Designing a nanobody against an OmpA family protein

The target is an OmpA family protein from Pseudomonadota, possibly a single domain of it. The binder is a 118-residue nanobody, numbered sequentially rather than by an antibody scheme.

Target sequence: MMRRAAFGAALAASALSACAGPSLLLLDNEDGSSEGALAVIDEGCGNPDGSTIAGSFTRTKLTGCAPRPKGVGADGLKPDERALINDLPPPPARFIMYFVPDTTDLAPGSEGMIEALDRHFKARPGAEIEIIGYTDTVGKADYNLVLSQKRAEEIKGRLVQMGFPTGVITTTGRGETELRFPTPDETENGGNRRVEIIVR

Starting nanobody: QVQLVESGGGLVQAGGSLRLSCAASRSDFNILAAGWYRQAPGKQRELVADIIGDRPPKYADSVKGRFTIARDNAKNTAYLQMNSLKPEDTAVYYCNAMSPSNGGRQLWGQGTQVTVSS

The site centres on a target helix bearing Asp142, Tyr143, Val146, Gln149, Lys150 and Glu153, beside a loop with Asp102, Thr104 and Asp105. The nanobody's CDR1 and CDR3 meet the helix, while CDR2 reaches both helix and loop. All structures and binding outcomes here are computed, not measured. Each candidate is made from, and compared with, the best design so far, called the parent.

1. What does Gly35Asp in CDR1 do? Result: Predicted affinity is about unchanged. Gly35 has no steady contact, whereas Asp35 forms a salt bridge with target Lys150, and binder Lys58 loses its hydrogen bond to target Thr104. Binder Asp50 already pairs with Lys150, so another acid may add little. The parent stays.

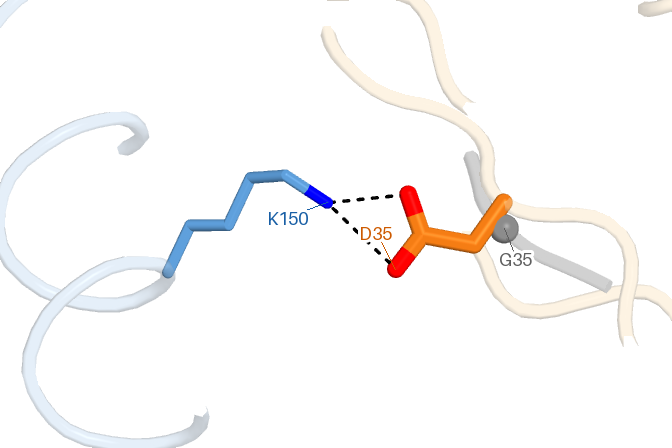
Gly35Asp near target Lys150, with the old side chain gray, the new one orange and target residues blue. Dashes in these pictures mark polar contacts in a single prediction; the text goes by what most predictions agree on, which may be fewer bonds.

2. How do Leu32Asn and Ala34Trp in CDR1 fare together? Result: The candidate is expected to be a weaker binder and is dropped. In the parent, Leu32 rests against target Val146 and Ala34 makes no lasting contact. The candidate cannot be placed reliably on the target. Losing a nonpolar contact or adding tryptophan's bulk could be responsible.

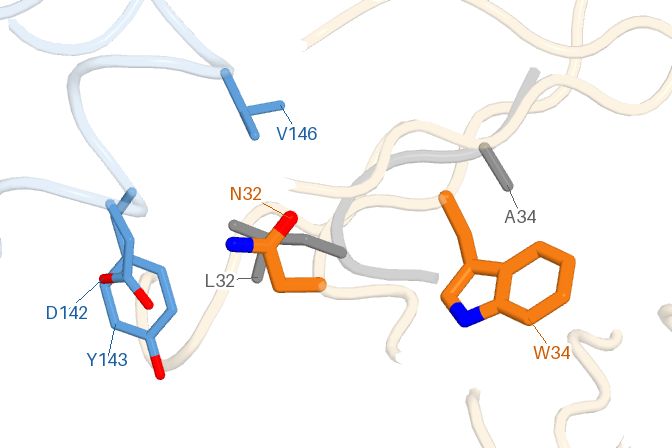
Leu32Asn and Ala34Trp with target Asp142, Tyr143 and Val146.

3. What follows from Asp50Pro in CDR2? Result: The substitution is predicted to be harmful, so Asp50 stays. The aspartate forms a salt bridge with target Lys150, and with proline the binding position becomes uncertain. Proline removes the charge and constrains the backbone, and either might matter.

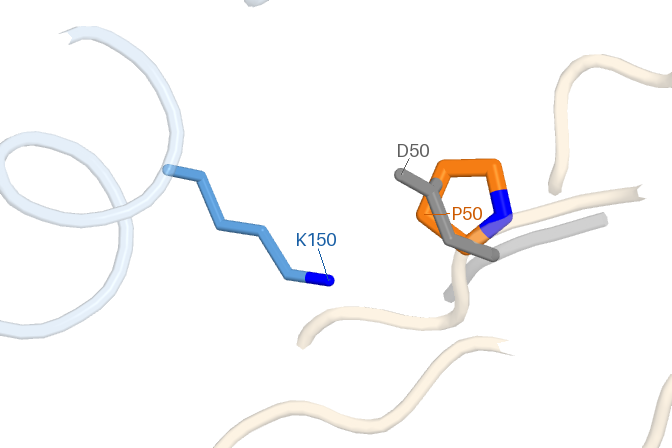
Asp50Pro, overlaid on the parent's pose, with target Lys150.

4. How does Ile52Phe in CDR2 compare? Result: Predicted affinity increases. Ile52 lies against target Tyr143 and Lys150, and Phe52 also reaches Val146 and Leu147. The ring probably covers this largely nonpolar patch more fully. Binder Arg55 trades its packing against target Asp102 and Tyr143 for a hydrogen bond to the Asp102 backbone, and binder Lys58 loses its salt bridge with target Asp105. This candidate becomes the parent.

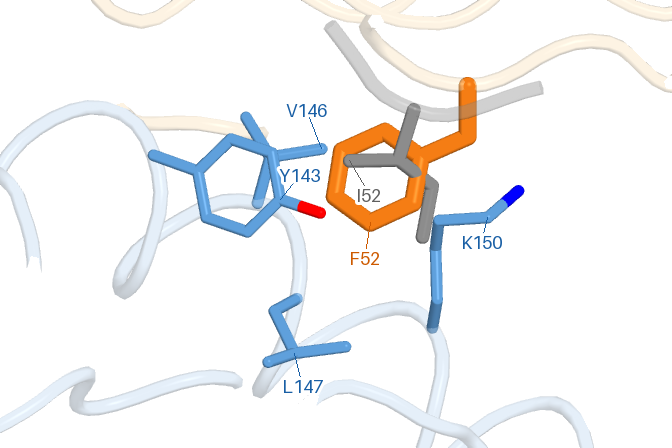
Ile52Phe with target Tyr143, Val146, Leu147 and Lys150.

5. What is the effect of Gly104Gln in CDR3? Result: The candidate is a much poorer predicted binder and is set aside. Gly104 only grazes target Leu145, Val146 and Gln149, and the glutamine version yields no dependable complex. A long polar side chain may sit badly beside this partly nonpolar surface.

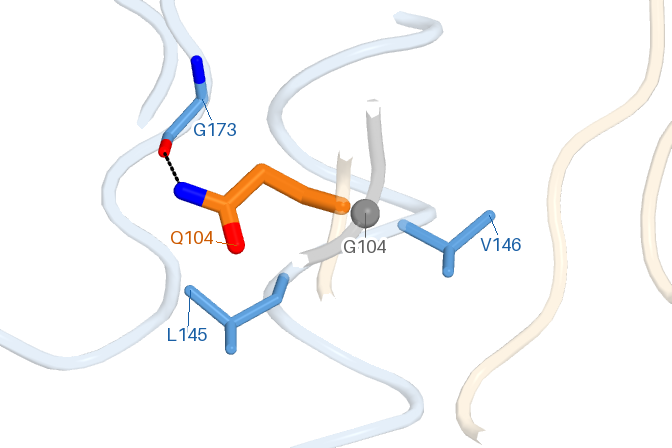
Gly104Gln with target Leu145, Val146 and Gly173.

6. What happens with Phe52Glu in CDR2? Result: Predicted affinity decreases sharply. The ring that covers target Tyr143, Val146, Leu147 and Lys150 is gone, and no trustworthy binding arrangement emerges. Although glutamate could in principle pair with lysine, the patch appears to favor nonpolar cover. Phe52 stays.

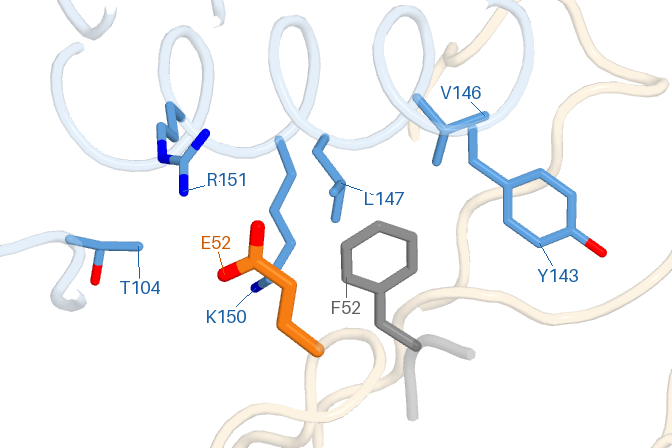
Phe52Glu with target Tyr143, Val146, Leu147, Lys150 and Arg151.

7. How does Lys58Gln in CDR2 fare? Result: It is predicted to be harmless but brings no gain, so the parent stands. Lys58 now only brushes target Thr104, and Gln58 has no persistent contact. Binder Arg55 also loses its hydrogen bond and salt bridge to target Asp102, which suggests that these loop contacts are not decisive in this parent.

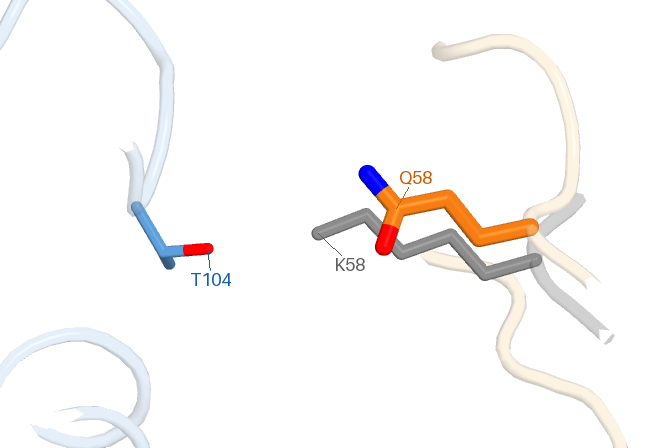
Lys58Gln with target Thr104.

8. What do Met98Tyr and Pro100Arg in CDR3 do together? Result: The candidate is expected to be a far weaker binder and is discarded. In the parent, Met98 lies across target Val146, Gln149 and Lys150, while Pro100 meets Asp142 and Val146. The candidate's placement is unreliable. Both replacements are larger and may crowd the helix, but their effects cannot be separated.

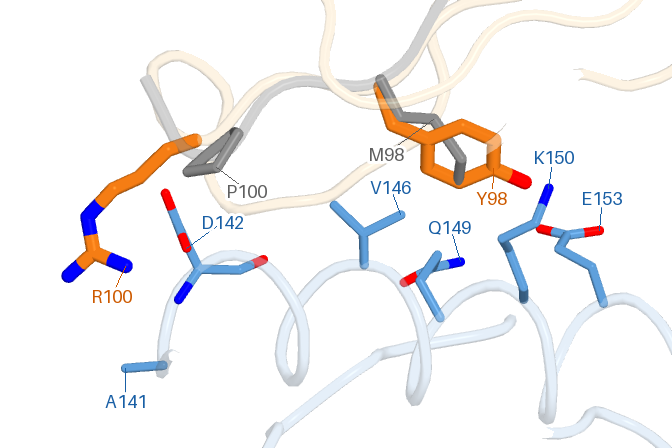
Met98Tyr and Pro100Arg with target Asp142, Val146, Gln149, Lys150 and Glu153.

9. What comes of Ser99Asn in CDR3? Result: Predicted affinity decreases, and Ser99 is retained. The serine makes only glancing contact with target Val146, yet the asparagine version has no well-defined position on the target. The contacts do not explain this, though a change in loop shape is possible.

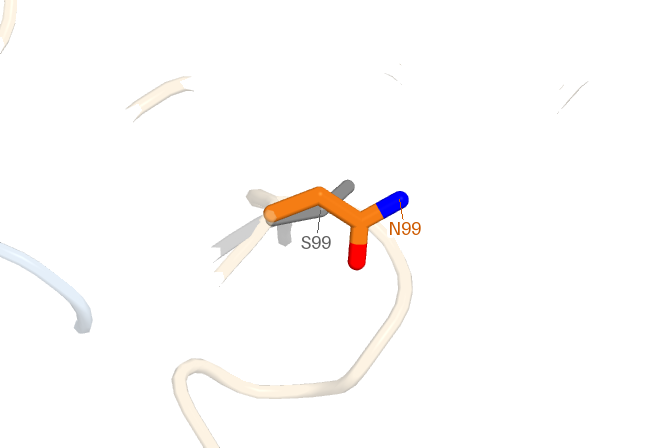
Ser99Asn, with no target residue close enough to draw.

10. How do Arg55Lys in CDR2 and Gln106Leu in CDR3 compare? Result: The pair is predicted to be helpful. Like arginine, Lys55 forms a salt bridge with target Asp102 and a hydrogen bond to its backbone. Leu106 gives up glutamine's hydrogen bond to target Glu153 but still packs against that residue. The contacts offer no clear reason for the gain, and neither substitution can be credited alone. Both pass into the new parent.

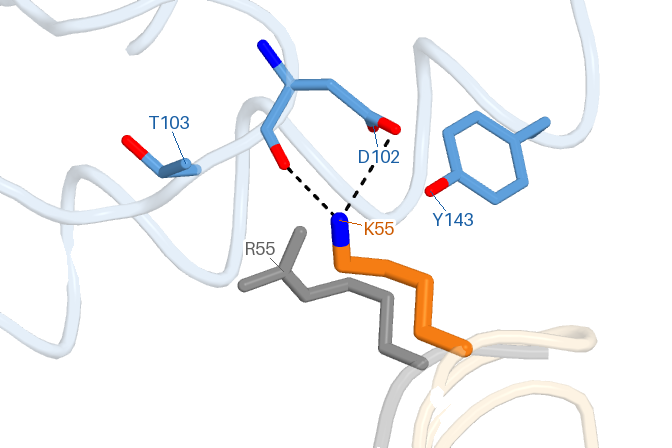
Arg55Lys with target Asp102, Thr103 and Tyr143.

11. What about Phe29Tyr in CDR1 with Arg105Leu in CDR3? Result: Predicted affinity holds about level. Neither ring at binder position 29 steadily engages the target, and Leu105, like Arg105, just skims target Gln149. Binder Pro100 loses its packing against target Val146. Neither substitution is kept from this candidate.

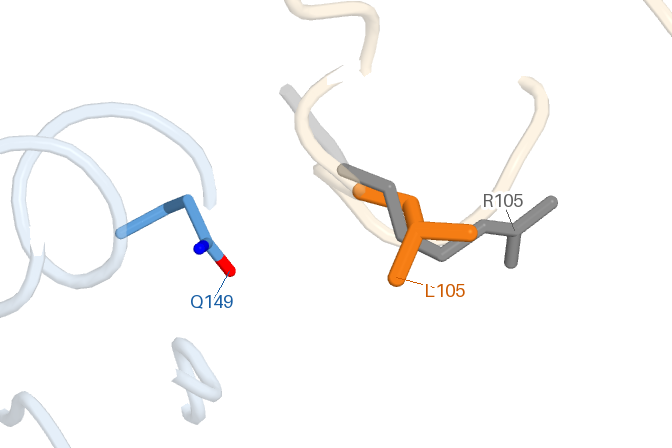
Arg105Leu with target Gln149.

12. What follows from Lys55Thr in CDR2 with Gly103Pro in CDR3? Result: This is a far poorer predicted binder, so the parent remains. Lys55 pairs with target Asp102 and Gly103 lightly touches target Leu145, but the candidate gives no credible docked structure. Threonine cannot form the salt bridge, and proline may distort the loop. Either could contribute.

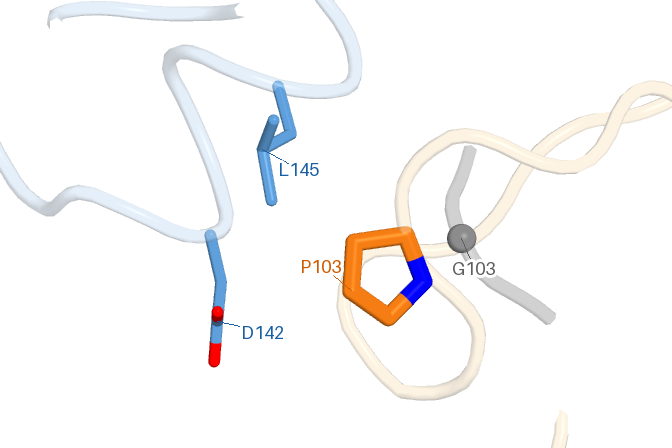
Gly103Pro with target Asp142 and Leu145.

13. What do Gly104Ile and Arg105Leu in CDR3 do together? Result: The candidate is expected to be a stronger binder and becomes the parent. Ile104 loses glycine's faint contacts, while Leu105 packs against target Leu145, Val146, Gln149 and Gly173, where arginine only skimmed Gln149. Binder Ala33 now meets target Lys150, and framework Gln44 meets target Val160, although framework Arg45 comes near the like-charged target Lys156. Since Leu105 brings no gain in candidate 11, Ile104 may reshape the loop so that the leucine reaches this mostly nonpolar patch.

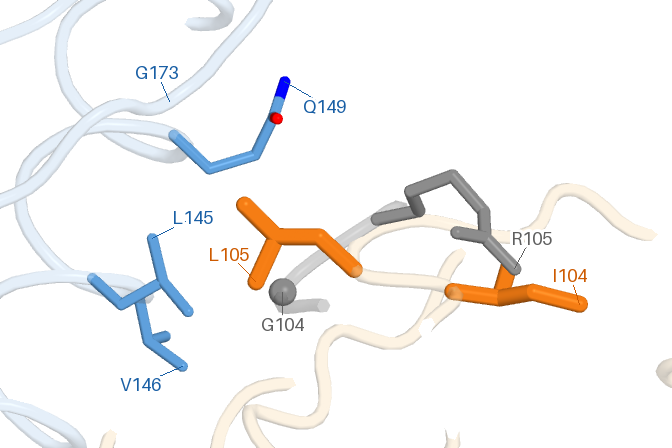
Gly104Ile and Arg105Leu with target Leu145, Val146, Gln149 and Gly173.

14. How do Phe52Trp in CDR2 and Leu105Phe in CDR3 fare? Result: The pair is predicted to be very harmful and is rejected. The parent's Phe52 covers the patch around target Tyr143 and Leu147, and its Leu105 the patch around target Leu145 and Gly173. With both enlarged, the binding geometry is uncertain. One or both may be too bulky.

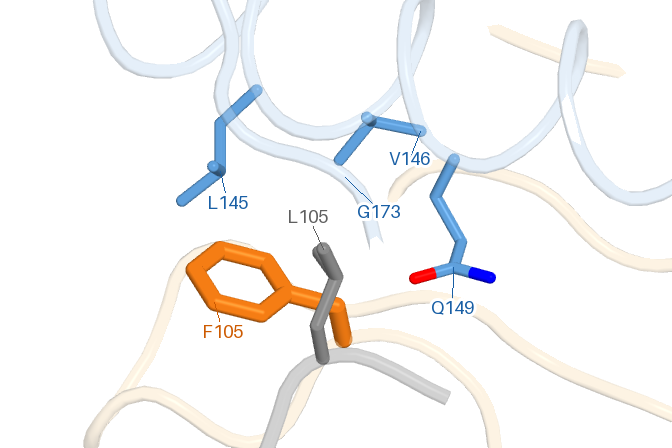
Leu105Phe, overlaid on the parent's pose, with target Leu145, Val146, Gln149 and Gly173.

15. What is the effect of Asn30Arg in CDR1? Result: The candidate is expected to bind about as well as the parent, which stays. Neither side chain holds a contact with the target, so the added charge apparently finds no partner. Binder Ala33 loses its packing against target Lys150 at little apparent cost.

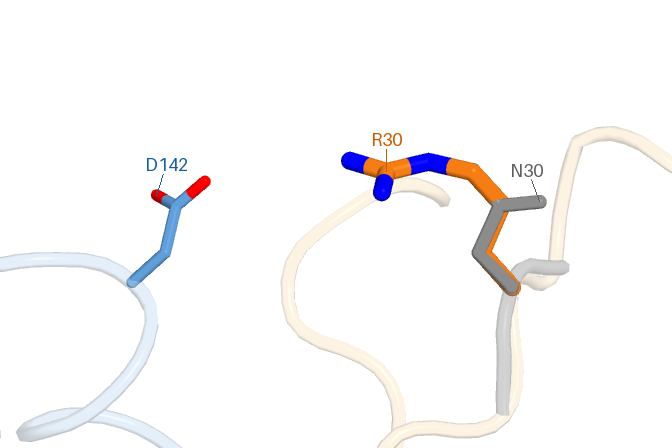
Asn30Arg with target Asp142.

16. What happens with Lys55Asn in CDR2 and Leu105Tyr in CDR3? Result: Predicted affinity decreases greatly, and both are dropped. Asn55 hydrogen-bonds to target Tyr143 in place of lysine's contacts with target Asp102. Tyr105 keeps target Leu145 but loses Val146, Gln149 and Gly173, suggesting that the ring fits less well than leucine. A backbone hydrogen bond between binder Arg45 and target Gln161 also disappears. The loss cannot be assigned to either substitution alone.

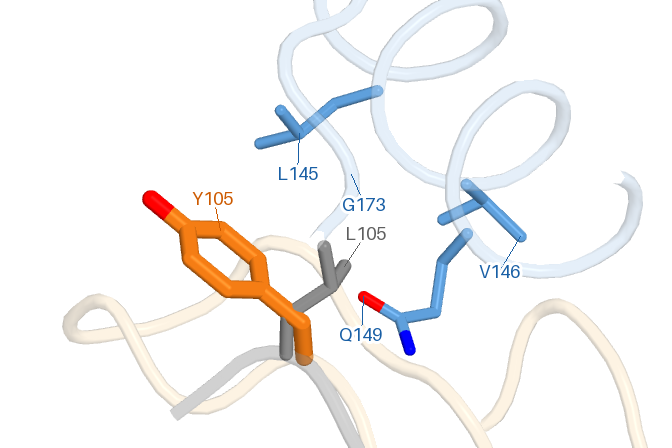
Leu105Tyr with target Leu145, Val146, Gln149 and Gly173.

17. How do Phe52Leu in CDR2 and Leu106Lys in CDR3 compare? Result: The candidate is expected to be a much weaker binder and is not kept. Leu52 retains target Tyr143, Val146 and Leu147 but misses Lys150. Lys106 swaps leucine's packing against target Gln149 and Glu153 for a salt bridge with Glu153. Binder Ile104 gains contact with target Leu145 and Gln149, and binder Arg45 moves away from target Lys156, but the hydrogen bonds from binder Arg45 to target Gln161 and binder Lys55 to target Asp102 are lost. The new salt bridge seemingly cannot offset the combined losses.

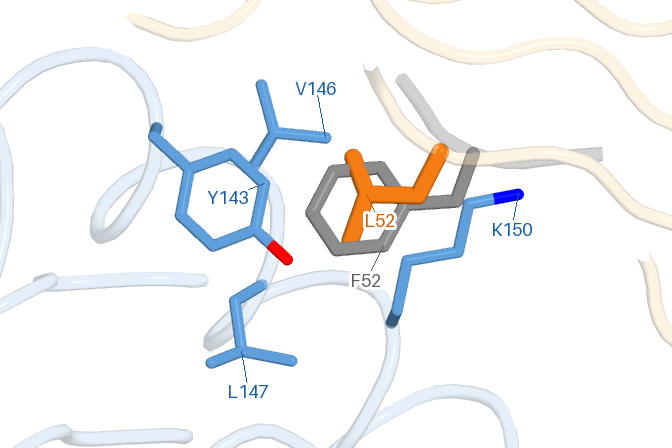
Phe52Leu with target Tyr143, Val146, Leu147 and Lys150.

18. What does Pro100Ser in CDR3 do? Result: It gives a poorer predicted binder, so Pro100 stays. Proline packs against target Asp142 and Val146, whereas serine keeps only Asp142. Binder Ala33 loses contact with target Lys150, and binder Arg45 shifts away from target Lys156. Proline probably supplies both nonpolar contact and loop rigidity.

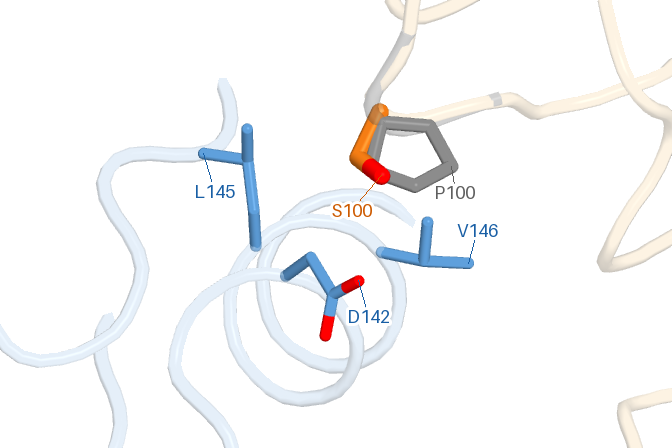
Pro100Ser with target Asp142, Leu145 and Val146.

The best design overall is candidate 13, carrying Ile52Phe, Arg55Lys, Gly104Ile, Arg105Leu and Gln106Leu. It is expected to be a far stronger binder than the starting nanobody, and its interface is modelled with confidence.

Final nanobody: QVQLVESGGGLVQAGGSLRLSCAASRSDFNILAAGWYRQAPGKQRELVADIFGDKPPKYADSVKGRFTIARDNAKNTAYLQMNSLKPEDTAVYYCNAMSPSNGILLLWGQGTQVTVSS

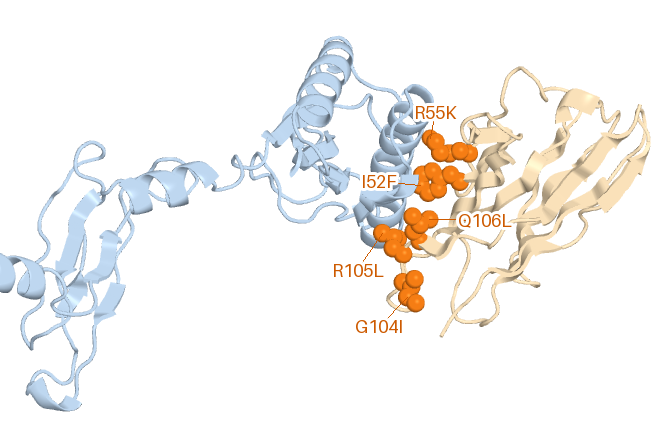
The whole final complex, with the target pale blue, the binder pale orange and side chains that differ from the start as orange spheres.

What does this target want from a binder? The predictions favor close nonpolar cover of the helix around target Val146. Binder Phe52 has the clearest support, spanning target Tyr143 to Lys150. Binder Leu105, accompanied by Ile104, covers the side toward target Leu145 and Gly173, and binder Leu32, Met98, Pro100 and Leu106 extend the packing. Around this core, the favored design pairs binder Asp50 with target Lys150 and binder Lys55 with target Asp102. Binder positions 29, 30, 35 and 58 appear tolerant of the substitutions tried.

The predictions argue against glutamate at binder position 52, glutamine at 104, proline at 50, asparagine at 99 and serine at 100. Larger rings at 52, 98 and 105, and uncharged residues at 55, also fare badly, though only in paired substitutions. An added salt bridge is no guarantee of higher predicted affinity here, and well-fitted packing appears to count for more.